Side-chain substitutions in a minibinder against a nucleotidyltransferase domain

The target is a polymerase beta nucleotidyltransferase domain-containing protein from Conservatibacter flavescens, possibly just one domain of it.

Target sequence: MMFGLTQRVIDKINTVFMAYPEVEKVIIYGSRAKGTFREGSDIDLAMIGEHLNENLRSRIYWQLDDLDTPYLFDLSLLSSITNEKLIADIKRDGQPFYIKNKENE

Starting binder, 75 residues: QKVSEEERARLKKELAVLLKIHKPMKLDASAIGLEAMRNEGTEEGNKLWAEFYRKSEPKKAFGKDVRALMARIKQ

Predicted complex (target, then binder):
């Protein structure tokens, strides 16, 4: 179990990201990355990818929201974050959650 | 077909109403699912998972309506 999430839940989330080649990497941050989470803590994710935009962020968010998990998601584009406290939190505590596989697949 | 500025403003107000309805549905389903997890492997847990799925279906259907409206606003 990583970040207080089962592998089944992690796999469901990553299956959504795998459908979008524009998603190059995803960072988990917040309480789940720090290990201070409660059972019902949000899943805080920041996406990295040169071709990501707000339209893609919204589409991905709603697919995550439609998953059969009880979790609430906070989904951001890392490049769009301007809140300095949030940027510092991600730099300090952020951990890799998803990395796009090589295209030889 | 692009929407007028007046129609876009009207659709945004409609979107705000739909989001106010969708949020409680999401929170309700989430709370039930978390309780189901606390009771994993029990009869009570199985009943709670069934309730979670039952509550999740109308939430998902409503979410599709929200997304359709968001797409219209961007036209």
């Amino acid at each position: 179990m990583m970040f207080g999430l089962t592998q089944r839940v992690i796999d469901k989330i990553n299956t959504v990201f795998m459908a979008y080649p524009e998603v190059e990497k995803v960072i988990i941050y917040g309480s789940r990355a720090k290990g201070t989470f409660r059972e019902g803590s949000d899943i805080d994710l920041a996406m990295i990818g040169e071709h990501l935009n707000e339209n893609l962020r919204s589409r991905i968010y709603w697919q995550l929201d439609d998953l059969d998990t009880p979790y609430l998601f906070d989904l951001s584009l890392l490049s769009s974050i301007t809140n300095e406290k949030l940027i510092a939190d991600i730099k300090r505590d952020g951990q890799p959650f998803y990395i796009k596989n090589k295209e030889n697949e | 077909q692009k929407v007028s500025e007046e129609e876009r403003a009207r659709l945004k107000k409609e979107l705000a109403v739909l989001l106010k309805i969708h949020k409680p549905m999401k929170l309700d389903a989430s709370a039930i699912g978390l309780e189901a997890m606390r009771n994993e492997g029990t009869e009570e847990g199985n009943k709670l998972w069934a309730e979670f799925y039952r509550k999740s279906e109308p939430k998902k259907a409503f979410g599709k309506d929200v997304r359709a409206l968001m797409a219209r606003i961007k036209q």

The target's site includes a helix carrying E54, N55, S58, R59, Y61, W62, D65 and D66, a loop from D68 to Y71, the strand residue L72, and another loop with E39 and G40. The binder meets it with two helices. All structures and binding effects here are model predictions, not experimental findings. Each variant is built from and compared with the reference, the best design so far. Substitutions are always in the binder.

1. What do L34→F and M70→Q do to the starting design? L34, in the first helix, rests on the target's E39, G40 and P70, while M70, in the second, grazes S58 and W62. The pair is predicted to improve binding, and this variant becomes the reference. F34 keeps the leucine's contacts and reaches the target's Y71, and Q70 hydrogen-bonds to its W62. Either the broader ring or the new polar contact could be responsible.

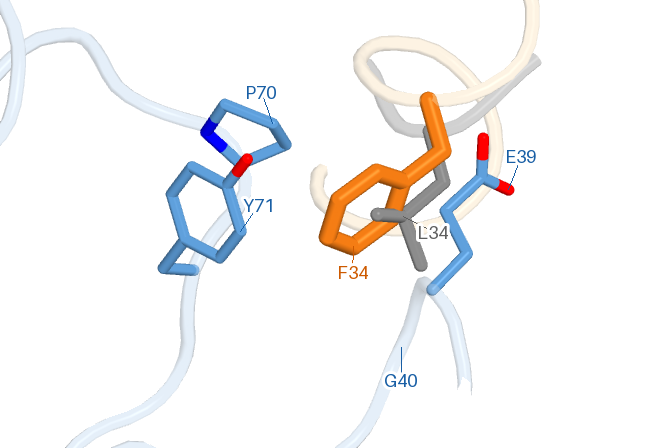
L34→F beside the target's E39, G40, P70 and Y71, with the old side chain gray, the new one orange and target residues blue. These views use one predicted model apiece and draw its polar contacts as dashes; the text counts only contacts that most of the models share.

2. How does the first helix take S30→F with F34→R? S30 hydrogen-bonds to the backbone of the target's P70 and touches L72, and F34 covers the patch from E39 to Y71. The variant is expected to be a weaker binder. F30 lies against P70, Y71 and L72 but cannot make the serine's bond. R34 bonds to that backbone instead and loses Y71. The cost may come from putting a charge against proline, or bulk where a small hydroxyl fitted.

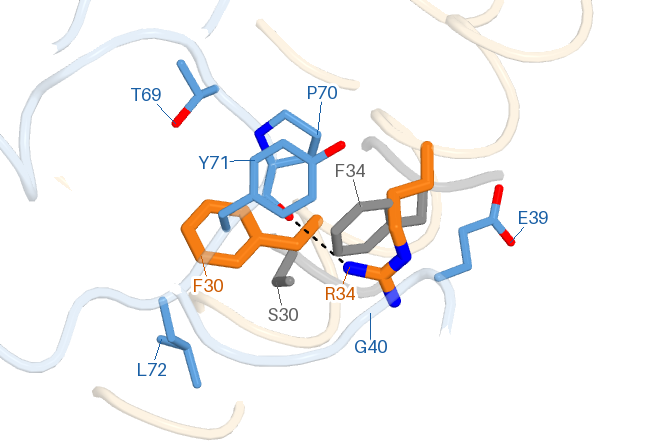
S30→F and F34→R near the target's E39, G40, P70, Y71 and L72.

3. What about K26→D together with K74→R? K26, in the first helix, forms a salt bridge with the target's D65, hydrogen-bonds to Y61 and lies against L72. K74, at the end of the second, pairs with the target's E54. These substitutions are expected to hurt badly. R74 keeps its salt bridge and adds contact with N55, whereas D26 puts a negative charge beside D65. That repulsion is the likelier culprit.

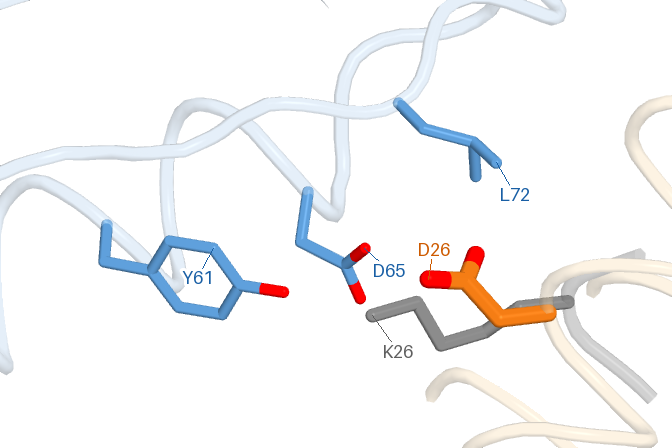
K26→D near the target's Y61, D65 and L72.

4. Does the outcome differ for G33→A and F34→E? G33 only brushes the target's P70, next to where F34 sits. This pair is also predicted to be very harmful, and no reliable bound arrangement emerges. Glutamate would bring a negative charge near the target's E39, and alanine's methyl might crowd P70, but without a trustworthy structure both are conjecture.

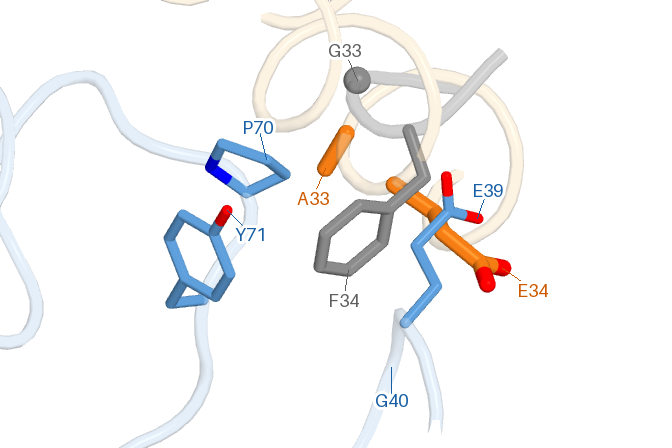
G33→A and F34→E, laid onto the reference pose, near the target's E39, G40, P70 and Y71.

5. What follows from K60→D and V66→M in the second helix? K60 forms a salt bridge with the target's D68, lies against D66 and hydrogen-bonds to its backbone. V66 sits on the target's W62. A much weaker binder is expected. M66 stays on W62, but D60 finds no lasting partner and the binder shifts, losing the bonds from its K26 to Y61 and its S30 to P70. An aspartate probably suits this acidic stretch poorly.

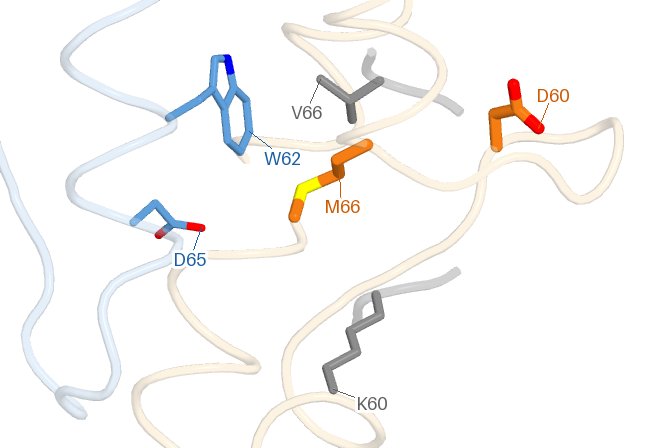
K60→D and V66→M near the target's W62 and D65, with the old binder laid onto the new pose.

6. And if the substitutions are S30→M and F34→K? The serine bonds to the target's P70 backbone, and the phenylalanine spans E39, G40, P70 and Y71. The change is predicted to impair binding severely, and the binder cannot be placed with confidence. As in variant 2, losing the small hydroxyl and the nonpolar ring together may loosen the hold on the target's loops, even with a positive charge available for E39.

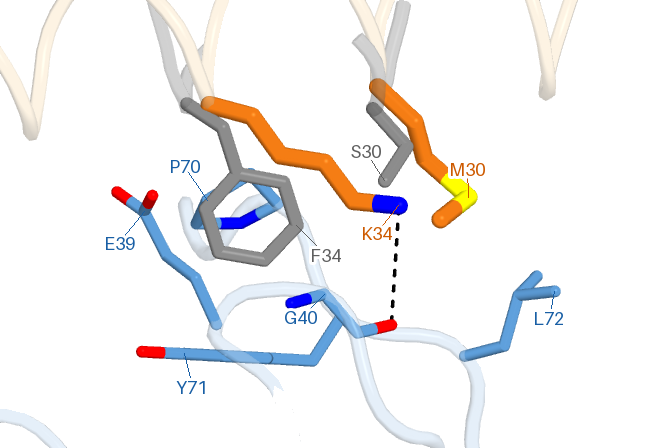
S30→M and F34→K near the target's E39, G40, P70, Y71 and L72.

7. Where do L27→V and K59→E lead? L27 makes only glancing contact with the target's L72, and K59, in the second helix, hydrogen-bonds to the backbone of its D65. The pair is expected to hurt. V27 remains marginal, while E59 brings a like charge close to D65, and the binder's K26 and K60 lose hydrogen bonds. Repulsion from the target's aspartate again seems the best explanation.

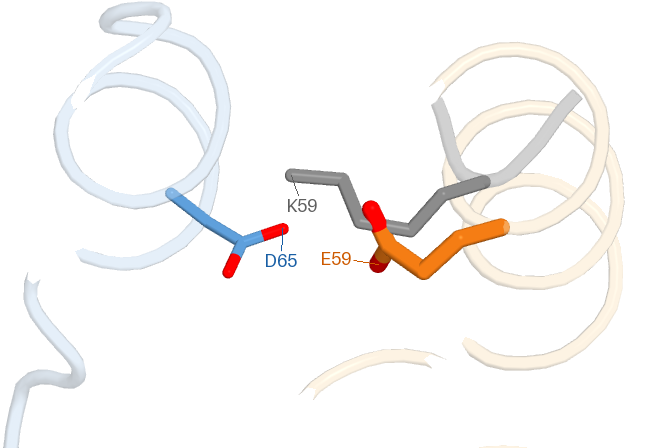
K59→E beside the target's D65.

8. What is the effect of H22→D with K60→M? H22, in the first helix, leans on the target's W62, and K60 engages D66 and D68. Binding is predicted to suffer greatly, and no dependable complex is found. Aspartate would replace a ring with a negative charge near the target's D65, and methionine offers the acidic residues no polar partner. Either could be enough.

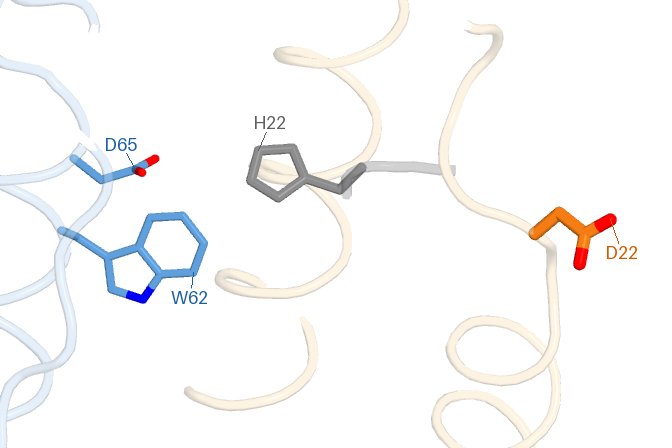
H22→D, laid onto the reference pose, near the target's W62 and D65.

9. Suppose the second helix receives K60→Y and R67→F? K60 pairs with the target's D68, and R67 lies on W62, close to the like-charged R59. The variant is expected to be a far weaker binder, and its position on the target is uncertain. Any relief from the repulsion with R59 is evidently not enough. Rigid rings may fit poorly where flexible, polar side chains lay.

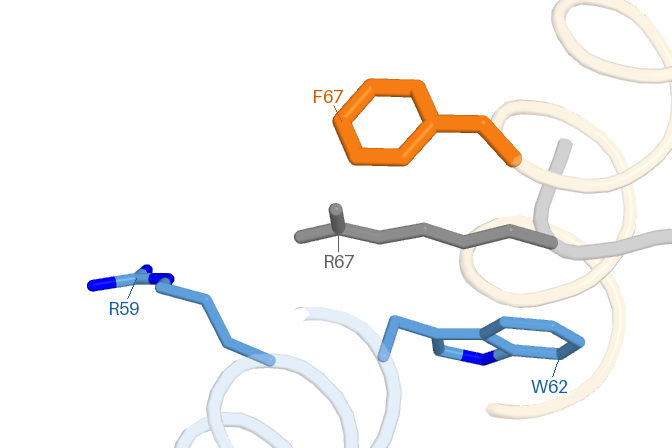
R67→F, laid onto the reference pose, near the target's R59 and W62.

10. How do K26→A and K74→A compare with the reference? The first lysine contacts the target's Y61, D65 and L72, and the second pairs with E54. The substitutions are predicted to be harmless, with no real gain, so the reference stays. Both alanines scarcely reach the target, but the binder's R67 and Q70 gain hydrogen bonds to N55 and S58, which may compensate. Variant 3 thus probably suffers more from the added negative charge than from the missing lysine.

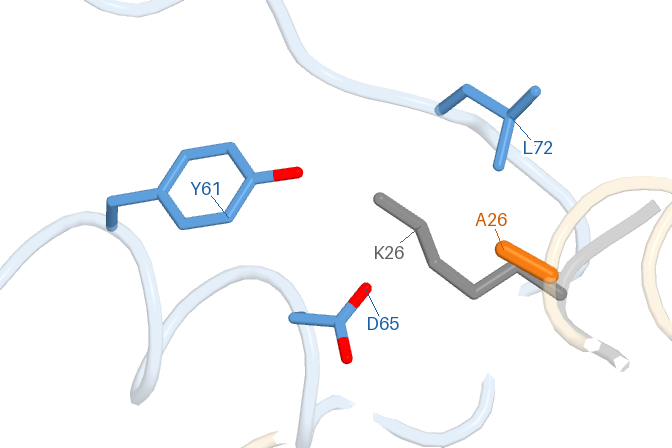
K26→A near the target's Y61, D65 and L72.

11. What comes of R38→I and F52→L? R38, in the first helix, forms a salt bridge with the target's E39, and F52, in the second, lies across D68, T69 and P70. They are expected to hurt greatly, leaving no convincing bound structure. Isoleucine cannot pair with a glutamate, and leucine offers less surface than a flat ring, so the hold on both target loops may weaken at once.

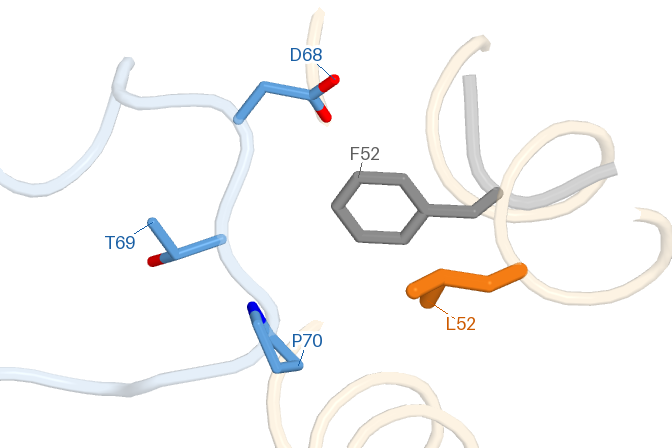
F52→L near the target's D68, T69 and P70.

12. What happens with H22→Y and V66→I? Both original residues rest on the target's W62, one from each helix. The pair is predicted to leave binding about the same and is not carried forward. Both replacements still touch W62, and Y22 adds a hydrogen bond to the target's D65. Keeping a ring at one position and a branched nonpolar group at the other seems to preserve the fit.

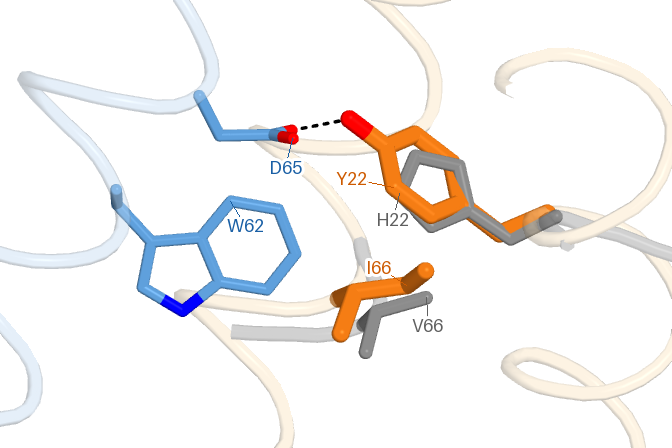
H22→Y and V66→I near the target's W62 and D65.

13. How does the design respond to K59→I and K60→Q? These lysines hydrogen-bond to the backbone of the target's D65 and D66, respectively, and K60 also pairs with D68. The substitutions are expected to help, and this variant becomes the reference. Both new side chains hardly meet the target. Elsewhere the binder's L19 reaches W62, and its H22 and K26 gain hydrogen bonds to D65, although the bonds from K26 to Y61 and Q70 to W62 disappear. The benefit may therefore be indirect, through a reseated first helix.

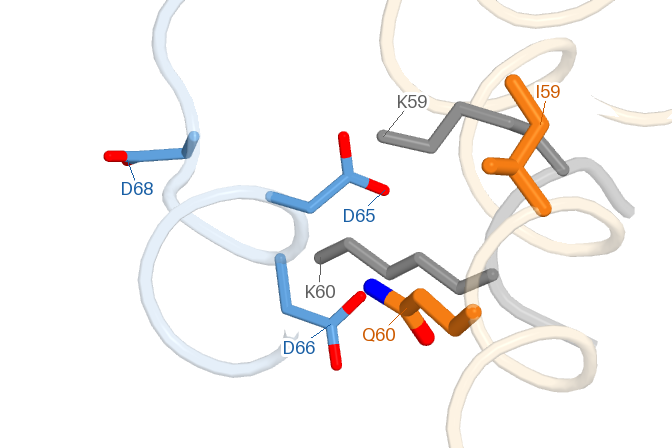
K59→I and K60→Q near the target's D65, D66 and D68.

14. What do K26→A and I59→K do in this setting? K26 now holds the target's D65 through a salt bridge and a backbone hydrogen bond, and touches L72, while I59 only skims D65. The pair is predicted to be very harmful. A26 loses D65, and although K59 takes over both kinds of bond, the binder's F62 leaves the target's W62. Since variant 10 tolerates the alanine, K26 may matter more once K60 is gone, though restoring K59 could carry its own cost.

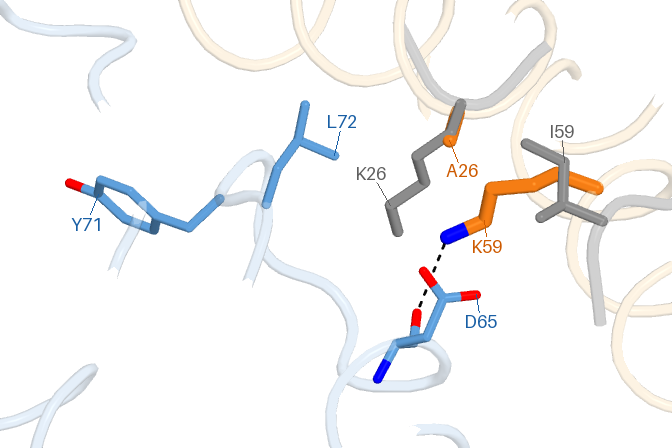
K26→A and I59→K near the target's D65, Y71 and L72.

15. What if methionine enters twice, as F52→M and R67→M? F52 covers the target's D68, T69 and P70. R67 hydrogen-bonds to N55 and lies against W62 and the like-charged R59. This is predicted to impair binding. M52 loses D68, and M67 retains only R59. The reduced coverage and lost hydrogen bond probably outweigh the removal of a charge repulsion.

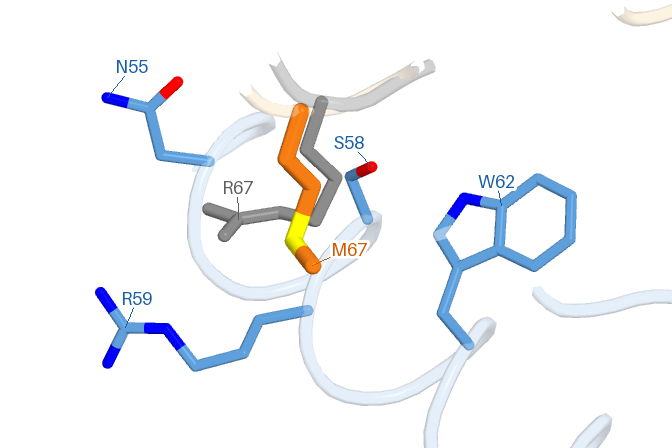
R67→M near the target's N55, S58, R59 and W62.

16. How does F52→L fare alongside I59→W? F52 lies along the target's D68 to P70, and I59 is barely in reach of D65. The variant is expected to be a much weaker binder, and no credible placement is obtained. Leucine at 52 gives the same result with a different partner in variant 11, which points toward the lost ring, although the bulky tryptophan may contribute.

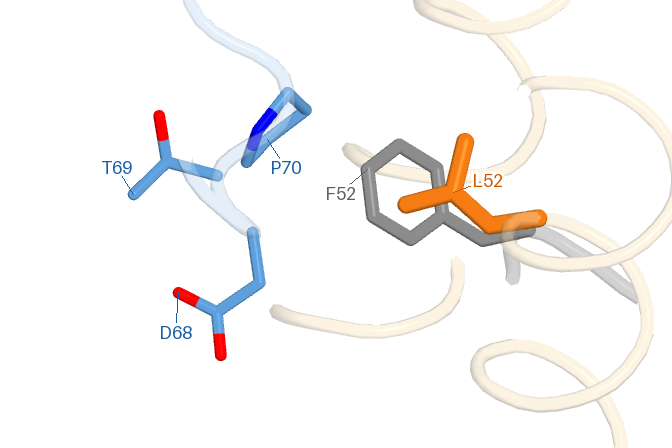
F52→L, laid onto the reference pose, near the target's D68, T69 and P70.

17. What about returning to two starting residues, with F34→L and Q60→K? F34 touches the target's E39, G40, P70 and Y71, and Q60 grazes D66. The pair is predicted to be harmless but no better, and the reference stands. L34 gives up Y71, while K60 regains its salt bridge with D68. The effects may cancel, or each may be small. Leucine appears to be an adequate nonpolar cover for this patch.

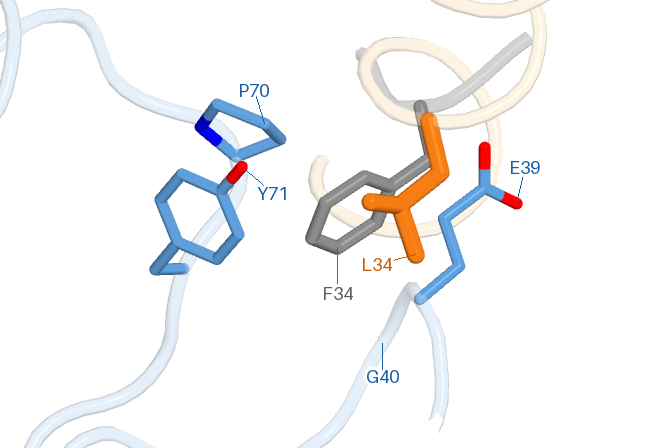
F34→L near the target's E39, G40, P70 and Y71.

18. What results from F34→H with G63→S? F34 sits on the target's loop patch around P70, and G63, in the second helix, just brushes W62. The substitutions are expected to hurt severely. H34 keeps the phenylalanine's contacts and adds a bond to the P70 backbone, so its contacts do not explain the loss. S63 presses on the target's W62 while the binder's F62 loses it. Crowding there, or a more polar ring at 34, may be the cause.

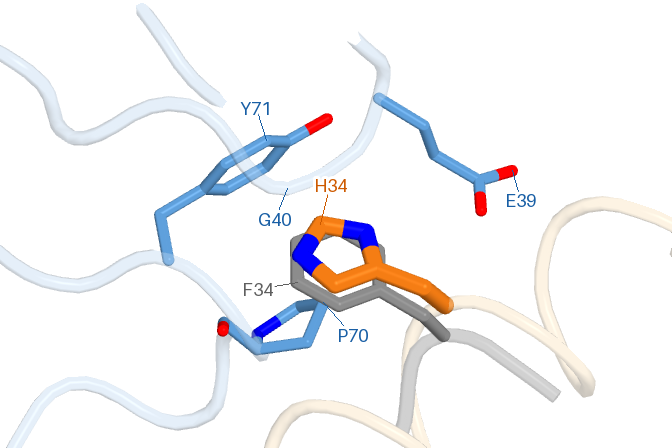
F34→H near the target's E39, G40, P70 and Y71.

The best design overall is variant 13, carrying L34→F, K59→I, K60→Q and M70→Q. It is expected to be a stronger binder than the starting design, and its interface is modelled with confidence.

Final sequence: QKVSEEERARLKKELAVLLKIHKPMKLDASAIGFEAMRNEGTEEGNKLWAEFYRKSEPIQAFGKDVRALQARIKQ

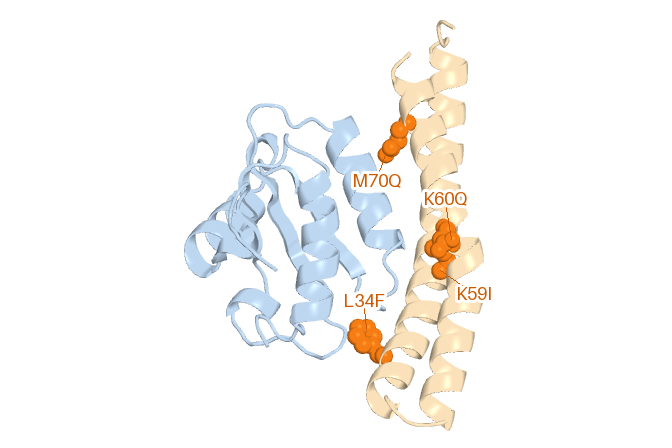
The final complex, with the target pale blue, the binder pale orange and side chains that differ from the start shown as orange spheres.

So what does this target want from a binder? Because the substitutions come in pairs, single-position preferences remain inferences. The predictions favor nonpolar cover for the target's P70 and its neighbors, with phenylalanine or leucine at binder position 34 and phenylalanine at 52. Beside these, the binder's S30 bonds to the P70 backbone and its R38 pairs with E39.

Around the target's W62, the predictions favor a ring at binder position 22 and valine or isoleucine at 66, accompanied by L19 and F62, with glycine kept at 63. The binder's R67 also lies on W62, and it and Q70 supply hydrogen bonds to the target's N55 and S58.

Along the acidic stretch of D65, D66 and D68, the best design uses lysine at binder position 26, isoleucine at 59 and glutamine at 60, where lysine also appears acceptable. The predictions argue against acidic residues at 22, 26, 59 or 60, charged or polar ones at 34, large ones at 30, methionine or tyrosine at 60, and replacing the ring at 52.